The target is an MPN domain-containing protein from Paenibacillus.

Target sequence: MKNADYLLSASAFGQLVARCRQAAPQEACGLAAASADDPCGIVTCILPLRNCHPDPLRHYRLDPAEWIEAHYRLVRSGLRLIAVYHSHPRGPAAPSEEDRRAALWTGSPRAEEPFGLAEGPGMWIVSLENAAEPEIAAYASGPEGLRRSVLAQISV

Starting nanobody, numbered sequentially rather than by an antibody scheme: QVQLVESGGGLVQPGGSLRLSCAASGFTFRLDAVAWFRQAPGKEREGVSWLSTEDGSKTYVDSVKDRFTISRHNANNTVYLQMNMLKPEDTAIYYCAAARYPNPYSPSSIKTYWGQGTQVTVSS

Computed backbone of the complex, before any changes:
Amino acid sequence: MKNADYLLSASAFGQLVARCRQAAPQEACGLAAASADDPCGIVTCILPLRNCHPDPLRHYRLDPAEWIEAHYRLVRSGLRLIAVYHSHPRGPAAPSEEDRRAALWTGSPRAEEPFGLAEGPGMWIVSLENAAEPEIAAYASGPEGLRRSVLAQISV
Amino acid sequence: QVQLVESGGGLVQPGGSLRLSCAASGFTFRLDAVAWFRQAPGKEREGVSWLSTEDGSKTYVDSVKDRFTISRHNANNTVYLQMNMLKPEDTAIYYCAAARYPNPYSPSSIKTYWGQGTQVTVSS
Repeated sequence: MKNADYLLSASAFGQLVARCRQAAPQEACGLAAASADDPCGIVTCILPLRNCHPDPLRHYRLDPAEWIEAHYRLVRSGLRLIAVYHSHPRGPAAPSEEDRRAALWTGSPRAEEPFGLAEGPGMWIVSLENAAEPEIAAYASGPEGLRRSVLAQISV
Repeated sequence: QVQLVESGGGLVQPGGSLRLSCAASGFTFRLDAVAWFRQAPGKEREGVSWLSTEDGSKTYVDSVKDRFTISRHNANNTVYLQMNMLKPEDTAIYYCAAARYPNPYSPSSIKTYWGQGTQVTVSS
């Protein structure tokens, strides 16, 4: 806990990998959430969203209409958003140049989220490059771009 | 900062019509999706209609299809919900919601905004 920025349950890890595998070879995307009552923020819930990008094999984009419903449902259910995830079906769990460029654009002050987000969510990247051993890496946005964060899986 | 303000609610008899407005302010442009939700007494808030501003696509929940029309007026940045053939079941607080991509290359930057709600009461 004290050495990790993000915590993920074994069940949520399984959900995440399964959703990313189901979407392959397209990039999967969605929301990773924890109970709002959990001060440790252990992600136990994965909410997949449709990748509405015109080129979903190499890019992802959340459907903004689906986002409104999904984010509302998440908050109403007593959850809080921890991260937005996407997958790299053929690449490493490292951010692409596009991902890094995107993070710099969002590093400025932003409108407050009405449902409890003080800062933007993390960016989690799931690599299926090695299908037998999927990898998840977590990143946070800062004033100078993406910073690698520590993600630990909890075996409960 | 983005602010959403709903108006146009009120009391109407069954079969009547109302037009709800959602005025968005606090930015130079552009919402990527807008939606209307409603919360009936004793029920959970539910989505009613959605509009994608990129391609203009519109979606409705089955119970309001063919009676409600979502639209957008670009000149004054206002979203409307035209509600016709109103039924007592449509009685609810109606909320405007919107999503914005501050950076279209970063899906994690998407932001959601909500209005305060406007009451619609359908009663004889």

All structures and binding changes here are computed predictions, not experimental observations.

## Design 1

Problem: Binder D32 and Y101 both rest on target P64, and Y101 also touches target R61 and hydrogen-bonds to the L62 backbone. What do D32L and Y101N do?

Solution: Predicted affinity is lower, so the starting nanobody remains the working design. No reliable pose emerges. Asparagine may be too short to replace tyrosine's contacts, though D32L could also be responsible.

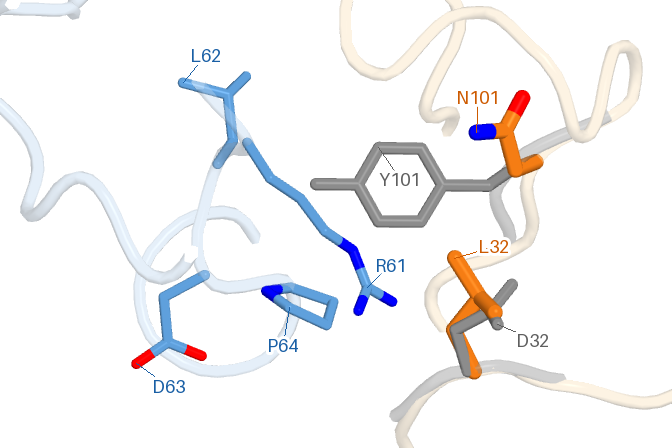
Y101N and D32L are overlaid on the earlier pose, with old side chains gray, new ones orange and target R61 to P64 blue. In every panel, a dashed line is a polar contact in that particular model; a bond that most other predictions lack is treated as absent in the text.

## Design 2

Problem: Binder D32 touches target P64, while binder K111 only grazes target W67. How does D32E with K111W fare?

Solution: It is predicted to bind much more weakly and is dropped. Its placement is uncertain, but a bulky tryptophan might crowd the interface edge.

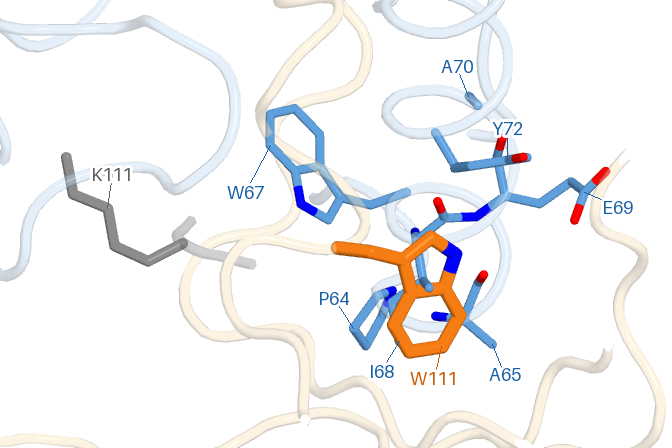
K111W is overlaid on the earlier pose near target W67, I68 and Y72.

## Design 3

Problem: Binder R30 in CDR1 has no stable contact, and T112 in CDR3 hydrogen-bonds to target W67. What follows from R30Y and T112D?

Solution: The modelled interface improves, and this becomes the working design. D112 lies against target W67 and H71, hydrogen-bonding to the histidine. Y30 meets target R110, which also forms a salt bridge with binder D32. Aspartate plausibly suits the histidine, and removing R30 may ease repulsion near target R110, but neither mutation is tested alone.

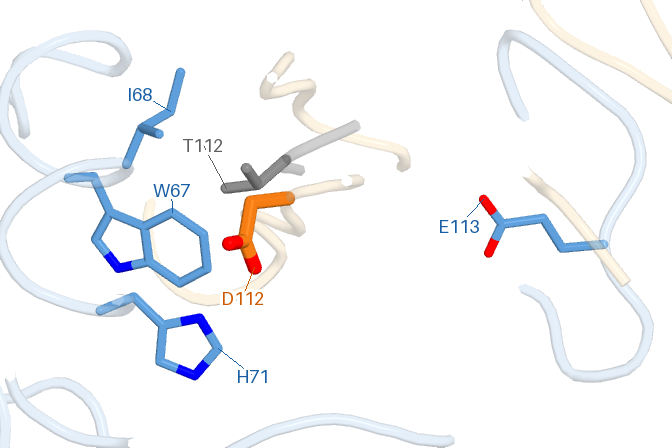
T112D is shown with target W67, I68, H71 and E113.

## Design 4

Problem: In CDR3, binder Y101 covers target P64 and hydrogen-bonds to the L62 backbone, while binder Y113 hydrogen-bonds to target E113. What is the effect of Y101W and Y113F?

Solution: The predicted effect is strongly negative, and neither is kept. The binder cannot be placed with confidence. Both residues stay aromatic but lose their hydroxyls, suggesting that at least one hydrogen bond matters.

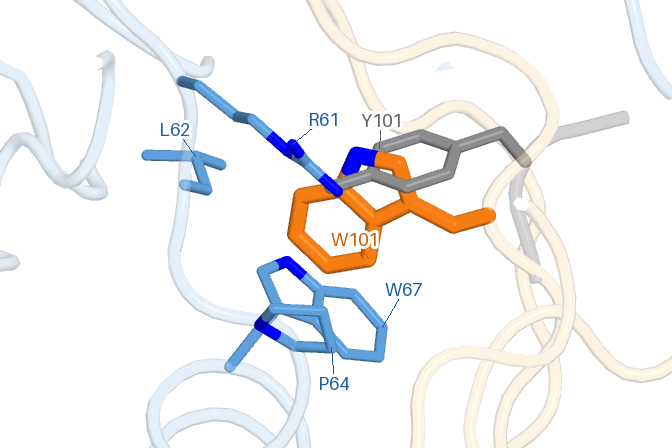
Y101W appears beside target R61, L62, P64 and W67.

## Design 5

Problem: Binder S52 in CDR2 has no lasting partner, and Y105 in CDR3 leans on target A102 and W105. Do S52R and Y105R help or hurt?

Solution: They are expected to help, and both join the working design. R52 forms a salt bridge with target D63 and touches A65, although it approaches the target's positive R50. R105 retains only the A102 contact, and binder Y30 and N103 lose contacts. The new salt bridge probably outweighs these costs, though Y105R may contribute.

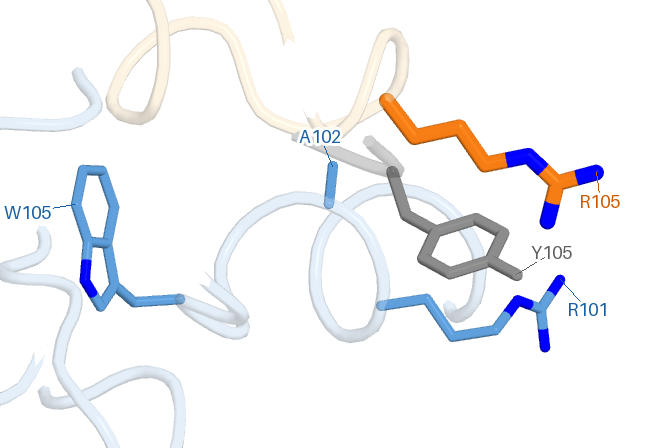
Y105R is drawn with target R101, A102 and W105.

## Design 6

Problem: Binder D32 contacts target P64, and binder S106 sits against target A102, hydrogen-bonding to its backbone. What happens with D32Y and S106T?

Solution: Predicted affinity is far lower, leaving the working design unchanged. Both mutations add bulk where space may be limited, but there is no dependable pose to confirm this.

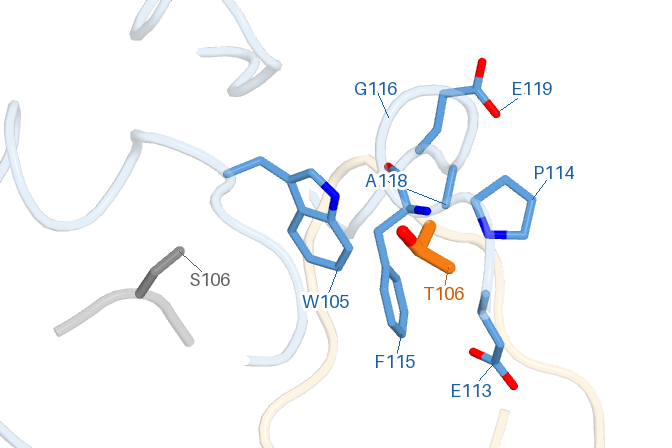
S106T is overlaid on the earlier pose, with target W105, F115 and E119 among the residues drawn.

## Design 7

Problem: The binder's framework W50 lies on target A65, and its CDR3 I110 on target W67. How do W50K and I110F change things?

Solution: The modelled interface deteriorates sharply, and both are discarded. The new contacts are uncertain. Lysine may bring charge to a nonpolar contact, or phenylalanine may be too large beside W67.

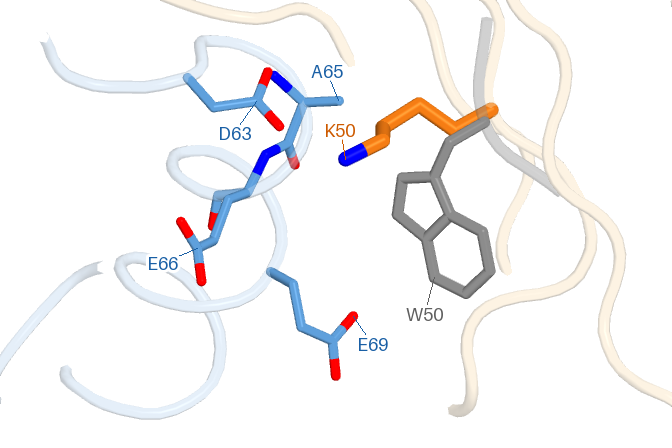
W50K is overlaid on the earlier pose near target D63, A65, E66 and E69.

## Design 8

Problem: Binder E54 in CDR2 forms a salt bridge with target R61, and binder I110 touches target W67. What comes of E54G and I110V?

Solution: The nanobody is predicted to bind more tightly and becomes the working design. G54 makes no stable contact, but V110 reaches target L62, P64 and W67, and binder S106 gains a hydrogen bond to the target's E98 backbone. The smaller valine may let CDR3 settle into this hydrophobic patch, although glycine's flexibility could also matter.

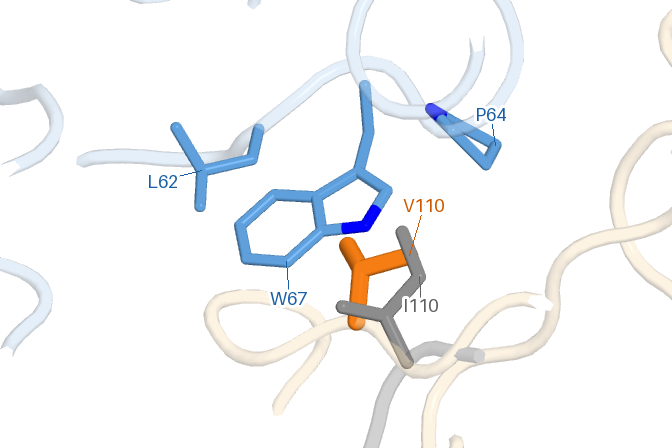
I110V is shown with target L62, P64 and W67.

## Design 9

Problem: In CDR3, binder A98 brushes target I68, and binder N103 hydrogen-bonds to the backbone of target R101. What do A98S and N103G do?

Solution: They are expected to hurt considerably and are not retained. The pose moves, with S98 still just brushing I68 and G103 skimming target P121. Despite some new contacts, binder A99 loses target P64, and binder S106 loses target E98 and A102. Glycine may loosen the loop by removing an anchor.

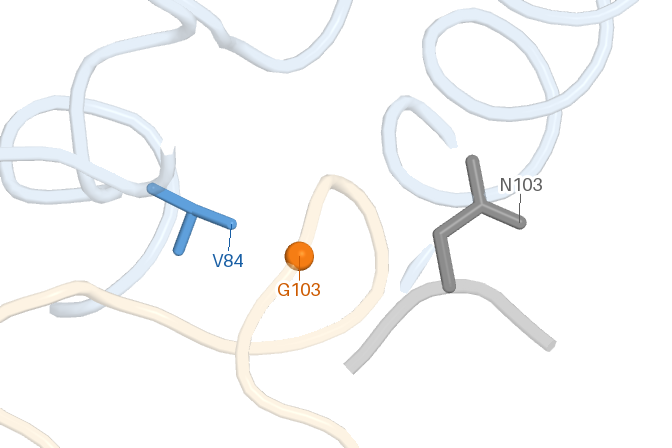
N103G is shown with target V84, the old binder overlaid on the new pose.

## Design 10

Problem: Binder R52 pairs with target D63 and touches A65, while binder A97 hardly reaches target I68. How do R52H and A97M fare?

Solution: Much weaker binding is predicted, so the working design stands. No trustworthy pose results. Histidine, shorter and mostly neutral, probably cannot keep the salt bridge, and methionine may not fit at the base of CDR3.

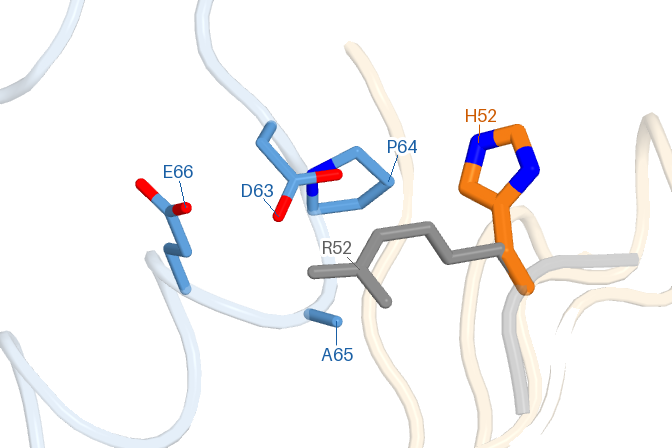
R52H is overlaid on the earlier pose beside target D63 to E66.

## Design 11

Problem: With binder R52 again bridging to target D63 and binder A97 grazing target I68, what about R52Q and A97L?

Solution: Predicted affinity is much lower, and the pair is set aside. The pose is unresolved. As in design 10, lost charge and added bulk come together, so either could be the cause.

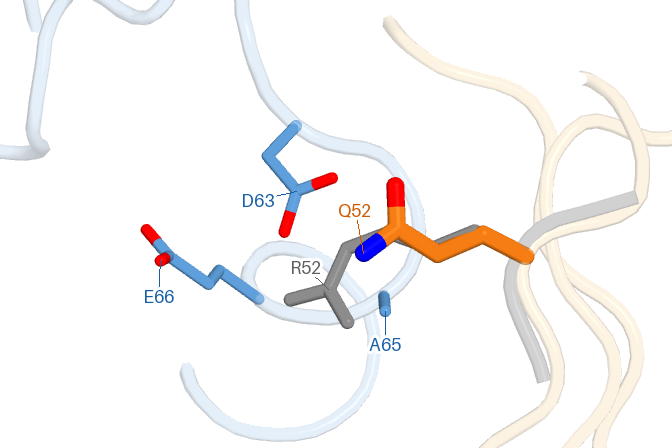
R52Q is overlaid on the earlier pose near target D63, A65 and E66.

## Design 12

Problem: Binder R52 pairs with target D63, while binder D112 touches target W67 and hydrogen-bonds to H71. What results from R52N and D112T?

Solution: The predicted effect is negative, so R52 and D112 stay. In a shifted pose, N52 hydrogen-bonds to D63 without a salt bridge, and T112 loses H71 and scarcely meets W67. Both mutations remove residues introduced in designs 3 and 5, suggesting that at least one of those charged side chains is useful.

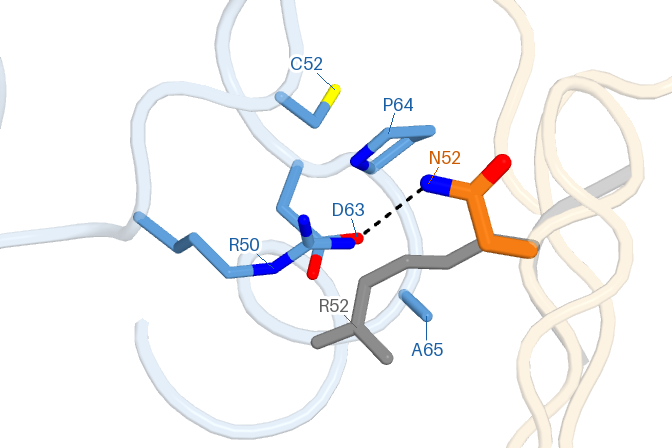
R52N is shown with target R50, D63 and A65, the old binder overlaid on the new pose.

## Design 13

Problem: Binder Y101 and S106 hydrogen-bond to the target backbone at L62 and E98, respectively. The first also touches target P64, the second target R101 and A102. What do Y101I and S106N bring?

Solution: This design is predicted to bind more weakly and is not adopted. The binder shifts, I101 keeps only P64, and N106 hydrogen-bonds to target S141 instead. Binder N103 and S108 lose their hydrogen bonds too, so these polar contacts may jointly position CDR3.

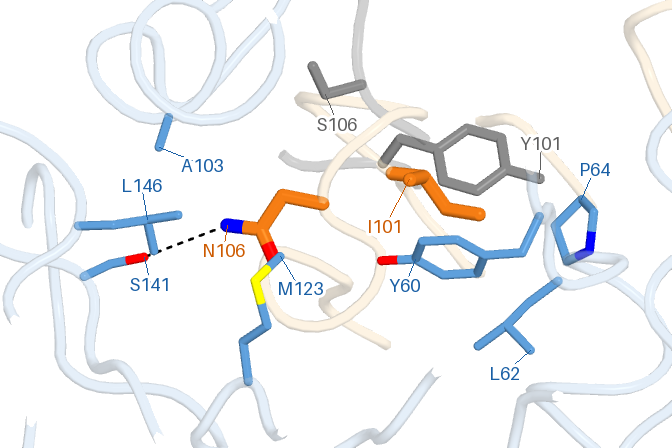
S106N and Y101I appear with target Y60, L62, P64 and S141, the old binder overlaid on the new pose.

## Design 14

Problem: In CDR3, binder A99 nestles against target P64 and I68, and binder S108 hydrogen-bonds to target Y60. What is expected of A99F and S108V?

Solution: The modelled interface deteriorates greatly, and neither mutation is carried forward. No clear pose is found. Phenylalanine may overfill alanine's space, and valine has no hydroxyl to offer Y60.

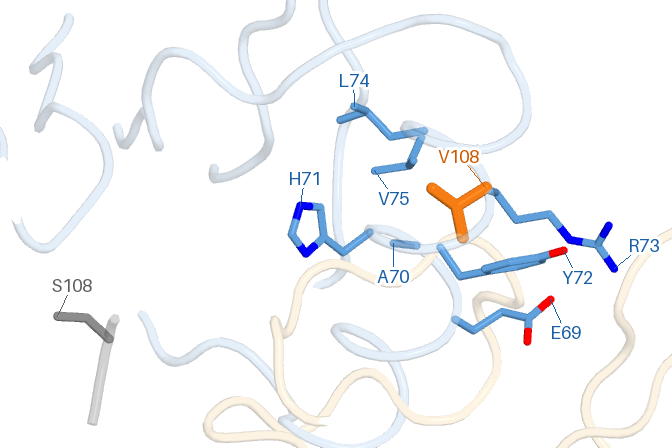
S108V is overlaid on the earlier pose, with target E69 to V75 drawn.

## Design 15

Problem: Binder A33 in CDR1 sits against target P64 and A65, while binder S109 in CDR3 has no regular contact. How do A33I and S109L affect binding?

Solution: Predicted affinity is far lower, and the working design is retained. The geometry is uncertain. Isoleucine may crowd the start of the target helix, or leucine may disturb CDR3.

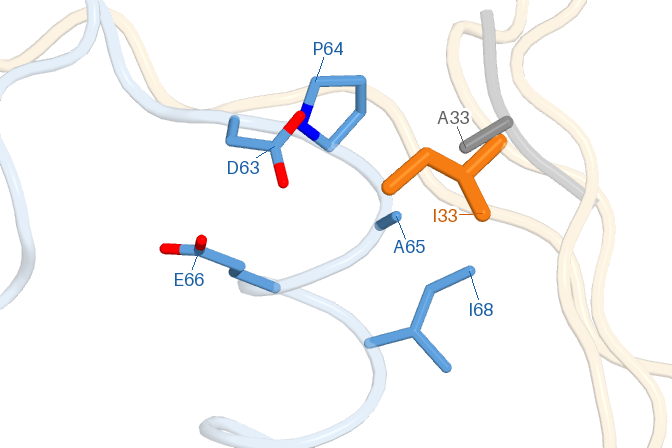
A33I is overlaid on the earlier pose near target P64, A65 and I68.

## What the predictions favor

The best overall is design 8, which carries R30Y, S52R, E54G, Y105R, I110V and T112D. It is predicted to bind far more tightly than the starting nanobody, with an interface modelled at moderate confidence.

Final sequence: QVQLVESGGGLVQPGGSLRLSCAASGFTFYLDAVAWFRQAPGKEREGVSWLRTGDGSKTYVDSVKDRFTISRHNANNTVYLQMNMLKPEDTAIYYCAAARYPNPRSPSSVKDYWGQGTQVTVSS

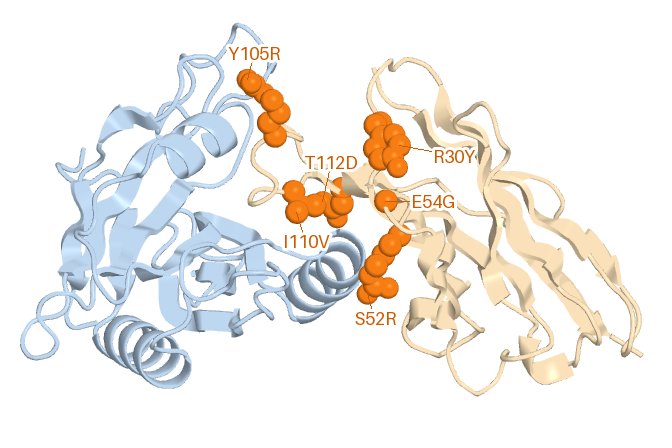
The final complex shows the target in pale blue, the binder in pale orange and the mutated side chains as orange spheres.

The predictions favor close nonpolar packing along the target helix that begins at P64. The binder supplies small side chains at A33 and A99, a compact V110 against target L62, P64 and W67, and framework aromatics F37, W50 and W114 over target A65, I68 and Y72.

Around this core they favor matched polar groups: binder R52 with target D63, binder D112 with target H71, and the untested binder E44 with target R76. In CDR3, Y101, N103 and S106 hydrogen-bond to the target backbone, and S108 to target Y60. Binder positions 30 and 54 appear to need no stable contact.

Because mutations come in pairs, single-position lessons remain inferences. Still, the predictions argue against enlarging binder residues 32, 33, 97, 99 or 110, placing lysine at 50, removing the charge at 52, or giving up the hydrogen bonds of CDR3.